User: What surface does this 67-residue minibinder have to cover on phosphoribosylanthranilate isomerase from Acinetobacter baumannii?

Target: VAAGADAIGFVFFPPSPRHVTVEQAQELAQVIPPYVQMVGLFVNASATEIQDVLDCVPLDVLQLHGDETPEQCQEIARHCKRRWYK

Starting binder: GRPGEYRVSARQNENVLLAAFYESATGTFVVLAFYRKSREIFFQEDFPTEEEADRAYDRRARELGLD

Predicted starting complex, target first:
Amino acid sequence: VAAGADAIGFVFFPPSPRHVTVEQAQELAQVIPPYVQMVGLFVNASATEIQDVLDCVPLDVLQLHGDETPEQCQEIARHCKRRWYK
Amino acid sequence: GRPGEYRVSARQNENVLLAAFYESATGTFVVLAFYRKSREIFFQEDFPTEEEADRAYDRRARELGLD
């Protein structure tokens, strides 16, 4: 088995110096082995904004790193059909 | 919780994309570049620390004209 990451995170928060665009994440996903879990990090994004990313990037898990309440996180997870963590 | 330890940084031009990310399986920080059209990786280097990887990423960005 070739060496690789078990998981990598894409930061979809423009103010972050580690922010990636949807296009960058989409292209990188094509060169990363398919067994690597892809985590998307969002800060106070709406379920609709997150779903727009998911339509282009095959994220497996959402990291909701903002001020989202547990209820907001659960609504996002239900809408996007993804597991999440803070 | 898990702080953002799996973050990716990326820059590109018309021809190449350069990325840096953490590889949890090996516990290392990876810097790689690939040709966007062919998806051929032409550079990959692993580092034990984020600081070393960040410096290499910045150096490679300058070498590739991605600043």

Reply: The site spans a target helix bearing E23, Q24, E27, L28, Q30 and V31, a strand running from A7 to V11, and neighbouring strands and loops. The starting binder has no reliable pose there. All structures and binding effects described here come from computational prediction, not from experiments.

User: The starting binder is the parent sequence until a mutant beats it. Its F21 and F34, on the second and third strands, have no assignable contacts. Is F21L/F34I an improvement or a regression?

Reply: A predicted regression. The pose stays uncertain. Trading two aromatic rings for smaller side chains may remove useful hydrophobic surface, but neither edit can be blamed alone.

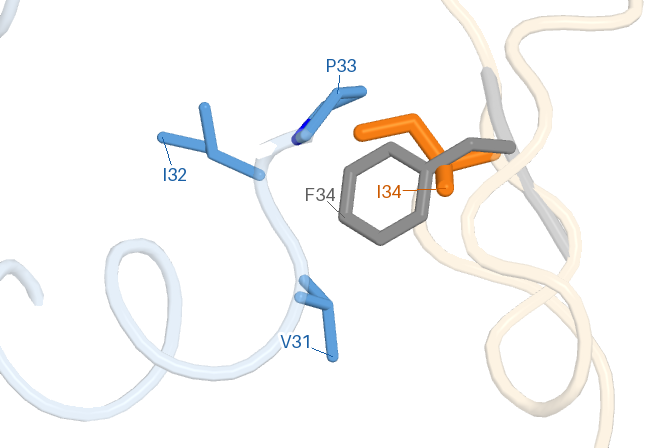
Binder edit F34I near target V31, I32 and P33, with the old binder laid onto the new pose, the old side chain gray, the new one orange and target residues blue. Throughout, dashed lines are the polar contacts of just the one model drawn; only those that persist from model to model count as bonds in the text.

User: Binder E23, on the second strand, also has no known partner. Would E23N disrupt binding?

Reply: No, predicted binding looks undisturbed. Removing the charge does not settle the pose, and the parent sequence stays.

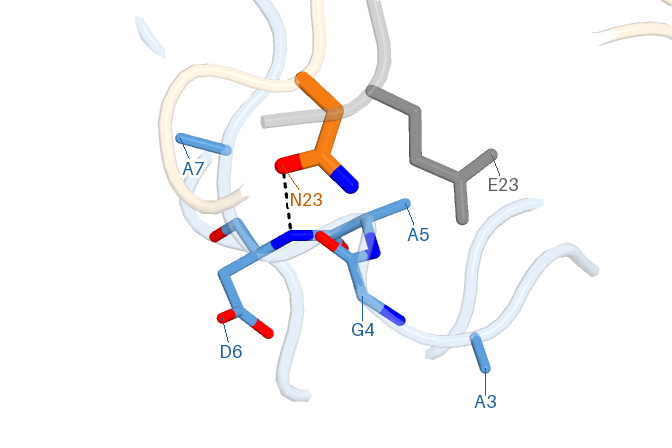
Binder edit E23N beside target residues A3 to A7.

User: How does A10Y, which enlarges a first-strand alanine with no established contacts, stack up against the parent sequence?

Reply: Behind it in the predictions. With no dependable pose, there are no contacts to explain why.

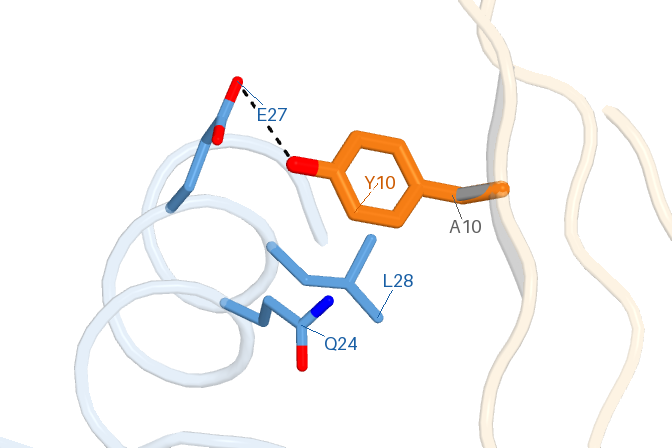
Binder edit A10Y near target Q24, E27 and L28, with the old binder overlaid on the new pose.

User: Binder L32 is on the third strand, its contacts likewise unknown. What does L32A do to binding?

Reply: It is predicted to weaken binding. The pose remains unresolved, though losing a leucine might loosen the binder's own core.

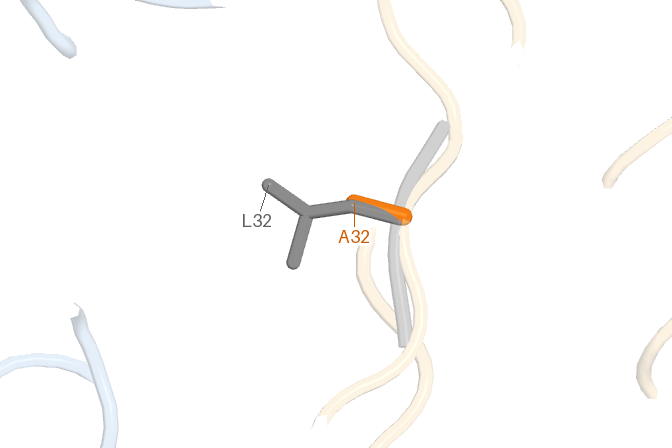
Binder edit L32A, with the old binder overlaid on the new pose and no target residue near enough to draw.

User: Binder S9, on the first strand, has no defined partner. Is the binder worse after S9W?

Reply: No, it is expected to bind about the same. The tryptophan rests against target R18, as aromatic rings often do with arginine, but brings no clear gain and is not kept.

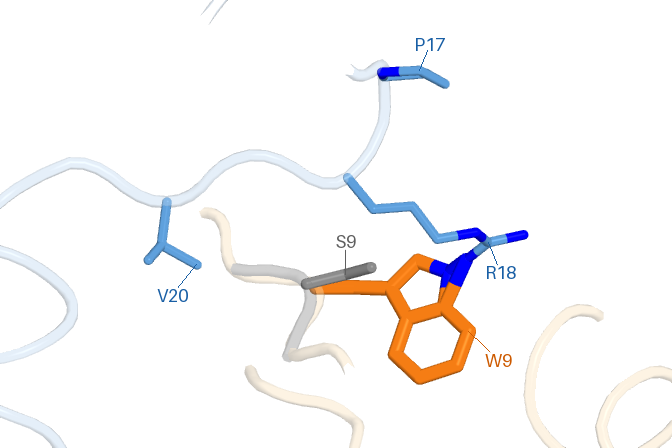
Binder edit S9W with target P17, R18 and V20.

User: Back to binder F34, still without a clear placement. Is F34H an improvement or a regression?

Reply: A computed regression, again with no trustworthy pose. Histidine may be too small or polar to replace phenylalanine here.

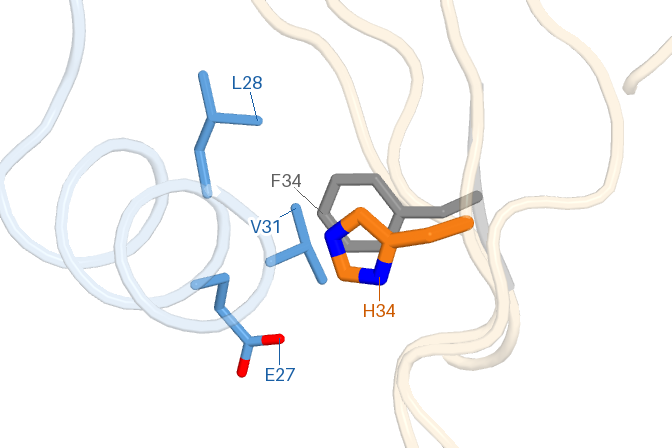
Binder edit F34H with target E27, L28 and V31.

User: Binder R7 lies in the loop before the first strand, with no settled contacts. Would R7Y disrupt binding?

Reply: No, it greatly enhances predicted binding. The binder now has a defined pose, with Y7 against target R18. Plausibly, the edit replaces repulsion between two arginines with favorable aromatic packing. This mutant becomes the parent sequence.

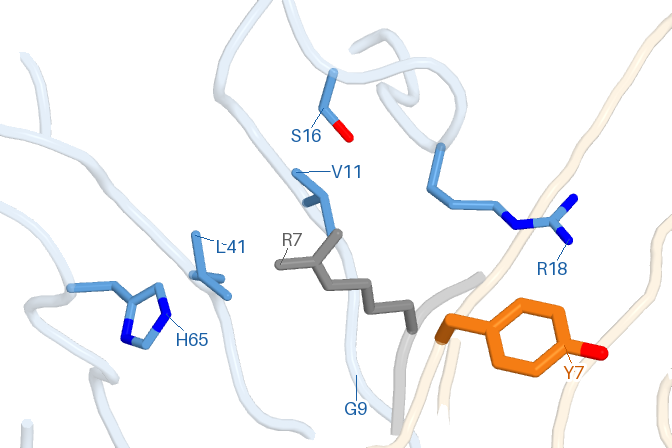
Binder edit R7Y among target G9, V11, S16, R18, L41 and H65.

User: Next door in the loop, binder Y6 lies against target A7 and I8. How does Y6V compare with the parent sequence?

Reply: It is predicted to fall behind. Valine only grazes target I8 and G9, and is probably too short to cover the strand as the ring does.

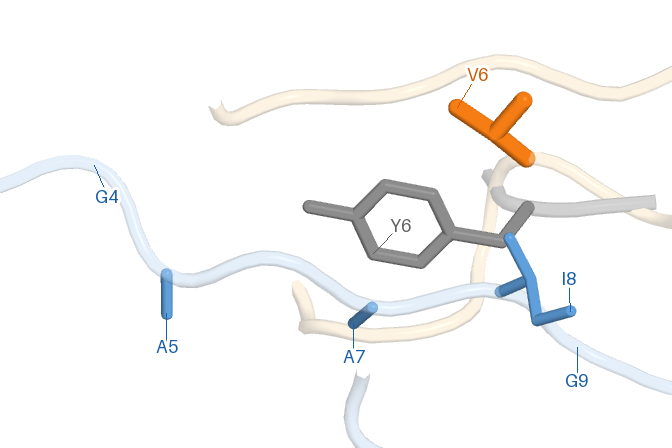
Binder edit Y6V with target G4, A5, A7, I8 and G9.

User: Binder Q12, on the first strand, touches target Q24 and hydrogen-bonds to it. What does Q12V do?

Reply: It sharply weakens modelled binding, and the pose becomes unreliable. A short, branched side chain likely lacks the reach to engage the target helix.

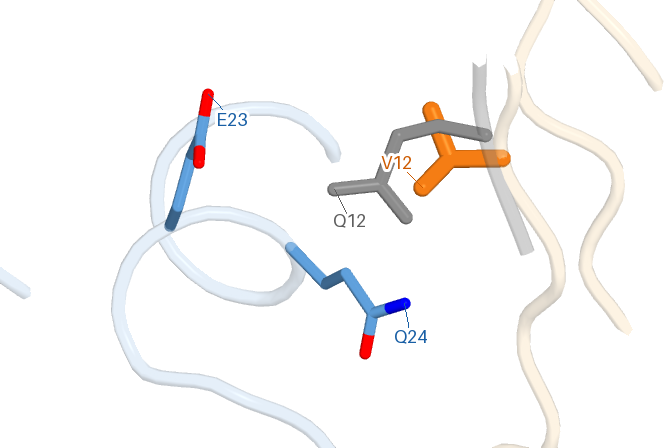
Binder edit Q12V with target E23 and Q24.

User: In the parent sequence, binder F34 now sits against target E27, L28 and V31. Is the binder worse after F34W?

Reply: Yes, it is predicted to bind far worse, with no credible pose left. Tryptophan may be too bulky for this helix face. Together with F34H, that suggests a close match to phenylalanine's size and nonpolar character.

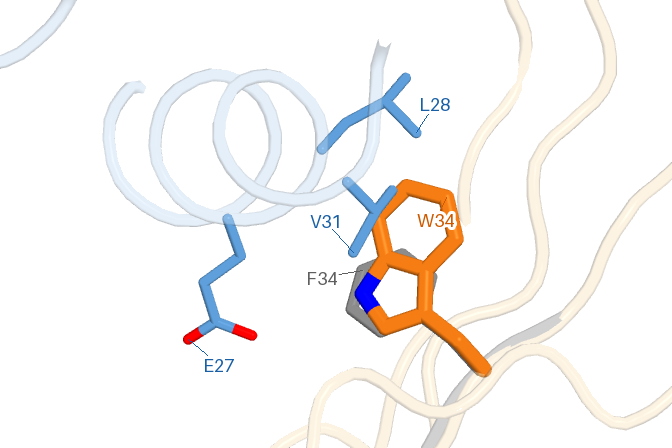
Binder edit F34W near target E27, L28 and V31, with the mutant overlaid on the earlier design's pose.

User: Binder loop residue R36 forms salt bridges with target E23 and E27. Is R36K an improvement or a regression?

Reply: A large predicted regression. The pose turns uncertain even though the charge is preserved. Arginine's broad guanidinium group can probably span both glutamates in a way that lysine's single amine cannot.

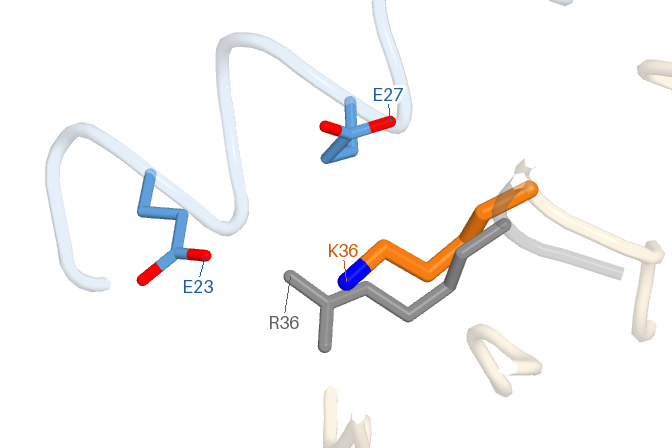
Binder edit R36K with target E23 and E27.

User: Binder A25, in a loop, touches target D6 and makes a backbone hydrogen bond to it. Would A25G disrupt binding?

Reply: No, computed binding improves. Glycine keeps that hydrogen bond, while binder S24 gains a backbone-to-backbone bond with target A7. Target R18 also picks up packing from binder Y6 and a backbone hydrogen bond from binder Y7. Glycine's flexibility may let the loop seat better. A25G joins the parent sequence.

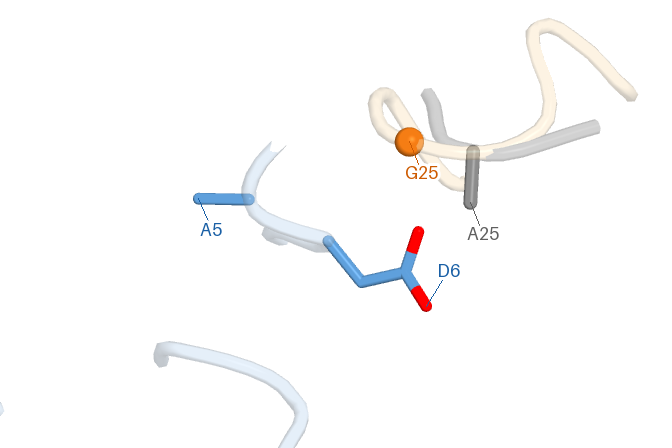
Binder edit A25G with target A5 and D6.

User: Binder R2, in the N-terminal loop, makes no lasting target contact. How does R2P stack up?

Reply: Ahead of the parent sequence in the predictions, so it is carried forward. Proline only brushes target Y85, which explains little. It may help by stiffening the loop.

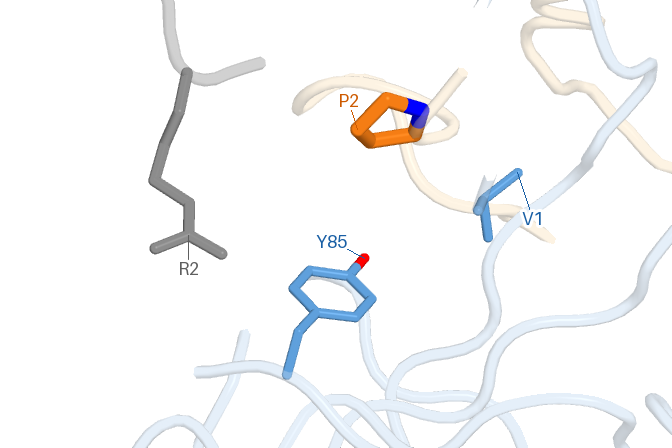
Binder edit R2P near target V1 and Y85, with the old binder overlaid on the new pose.

User: Binder G4, in the same loop, has no consistent target partner. What does G4S do to binding?

Reply: It weakens predicted binding. Serine finds no steady partner either, but its neighbours shift: binder P3 loses target I8 and G9, and binder Y7 loses target G9. Binder P2 gains packing with target V11, and binder E50 a salt bridge with target R18, apparently without compensating. Glycine may allow a bend that holds the loop against the target strand.

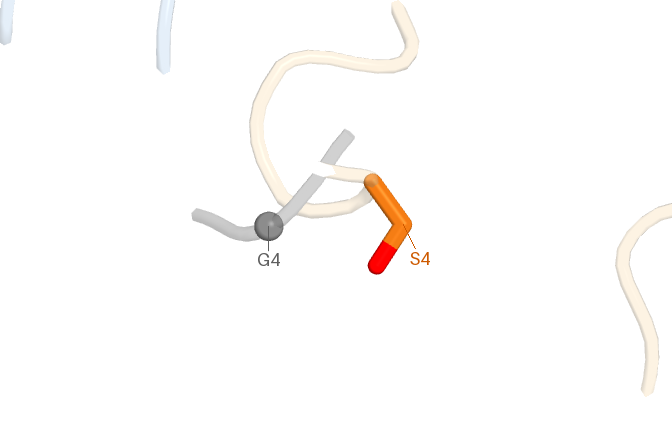
Binder edit G4S, with the old binder overlaid on the new pose and no target residue within drawing range.

User: Binder R36 still bridges target E23 and E27. Is the binder worse after R36M?

Reply: Yes, it is expected to bind much worse. Methionine touches target E27 but forms neither salt bridge. Binder P3 also loses target I8 and G9, and binder Q12 its hydrogen bond to target Q24. Given R36K, this anchor seems to need both arginine's charge and its shape.

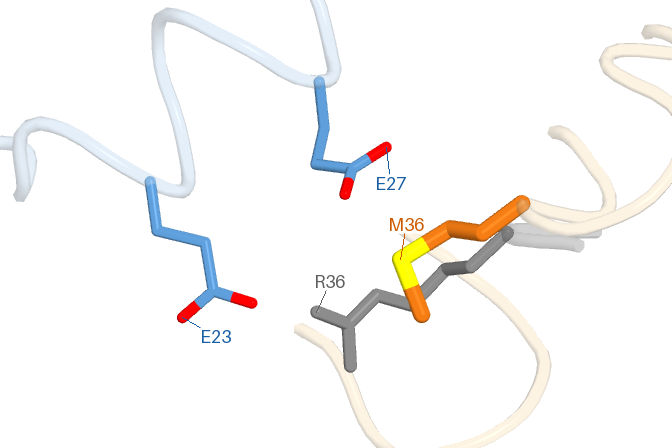
Binder edit R36M with target E23 and E27.

User: Binder A19, on the second strand, nestles against target L28. Is A19E an improvement or a regression?

Reply: A severe regression in modelled binding, leaving no reliable pose. The edit probably forces a larger, charged group into a tight hydrophobic contact.

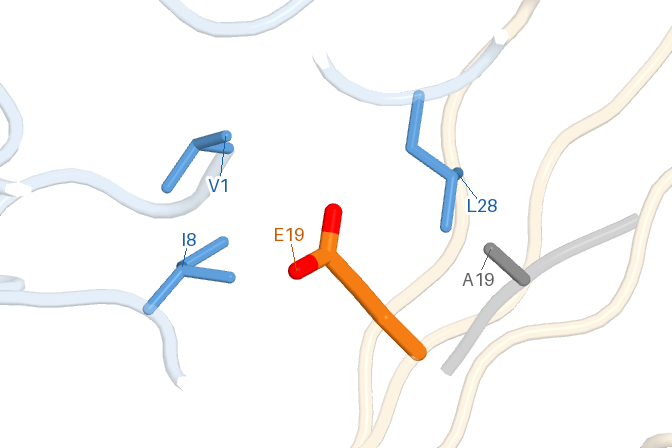
Binder edit A19E with target V1, I8 and L28.

User: Binder loop residue R39 lies along target Q30 and hydrogen-bonds to it. Would R39A disrupt binding?

Reply: Yes, predicted binding suffers. Alanine makes only glancing contact with target Q30 and V31, and binder P3 loses target G9. The long polar side chain likely helps secure this end of the helix.

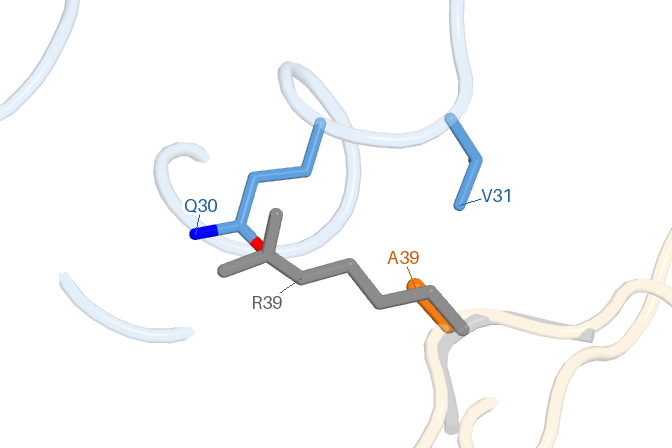
Binder edit R39A with target Q30 and V31.

User: Binder Q12 touches and hydrogen-bonds to target Q24, while binder E23 sits against the similarly charged target D6. How does Q12M/E23R stack up against the parent sequence?

Reply: Ahead of it, as computed, and both edits are kept. Binder M12 gives up the hydrogen bond but lies against target E23 and Q24, suggesting that it has the reach valine lacks. Binder R23 stays against target D6 and forms a salt bridge, plausibly turning repulsion into attraction. Neither edit appears alone, so the credit cannot be divided.

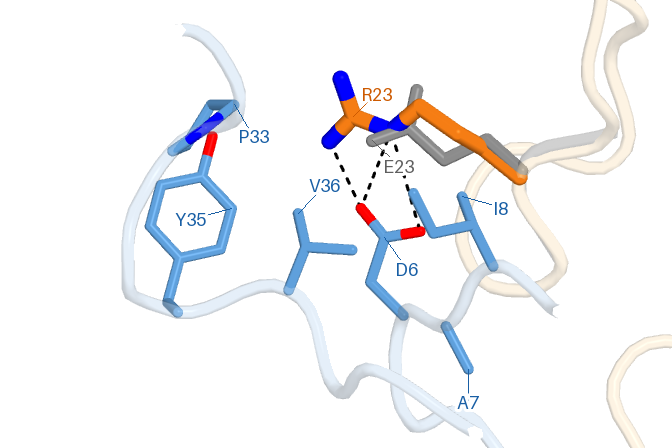
Binder edit E23R with target D6, A7, I8, P33, Y35 and V36.

User: Which design is best overall?

Reply: The one carrying R2P/R7Y/Q12M/E23R/A25G. It is predicted to bind far better than the start, with a confidently modelled interface.

Final binder: GPPGEYYVSARMNENVLLAAFYRSGTGTFVVLAFYRKSREIFFQEDFPTEEEADRAYDRRARELGLD

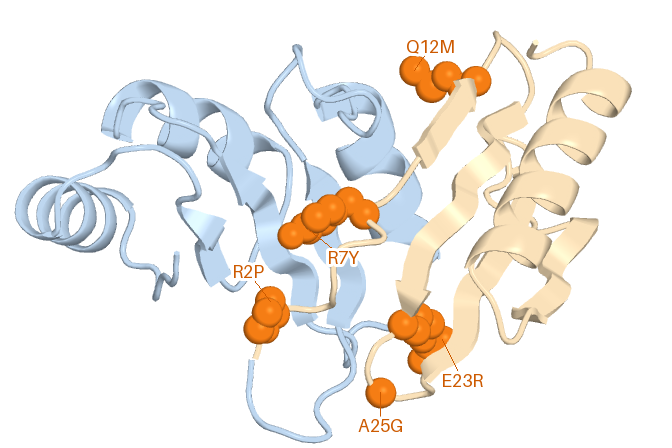
The whole final complex, with the target pale blue, the binder pale orange and side chains that differ from the start as orange spheres.

User: What does this target want from a binder?

Reply: Along the target's strands, the predictions favor an aromatic loop with backbone pairing. In the final design, binder Y7 lies against target G9, V11 and L41 and hydrogen-bonds to Q63, while binder Y6 covers target R18. Binder V8 and S24 pair with the backbones of target G9 and A7, respectively. Proline at binder position 2 and glycines at 4 and 25 are favored, probably for loop shape.

On the target helix, they favor a closely fitted hydrophobic centre, with binder A19, F21 and F34 around target L28. Long side chains flank it: binder R36 for target E23 and E27, and binder R39 for target Q30. Binder M12 near target Q24 and binder R23 at the target's D6 loop are supported only as a pair.

The predictions argue against shortening binder positions 6, 12, 32 or 39, putting tyrosine at 10 or serine at 4, and placing a negative charge at 19. They also disfavor even conservative-looking replacements of binder F34 and R36, where shape seems to matter as much as chemical class.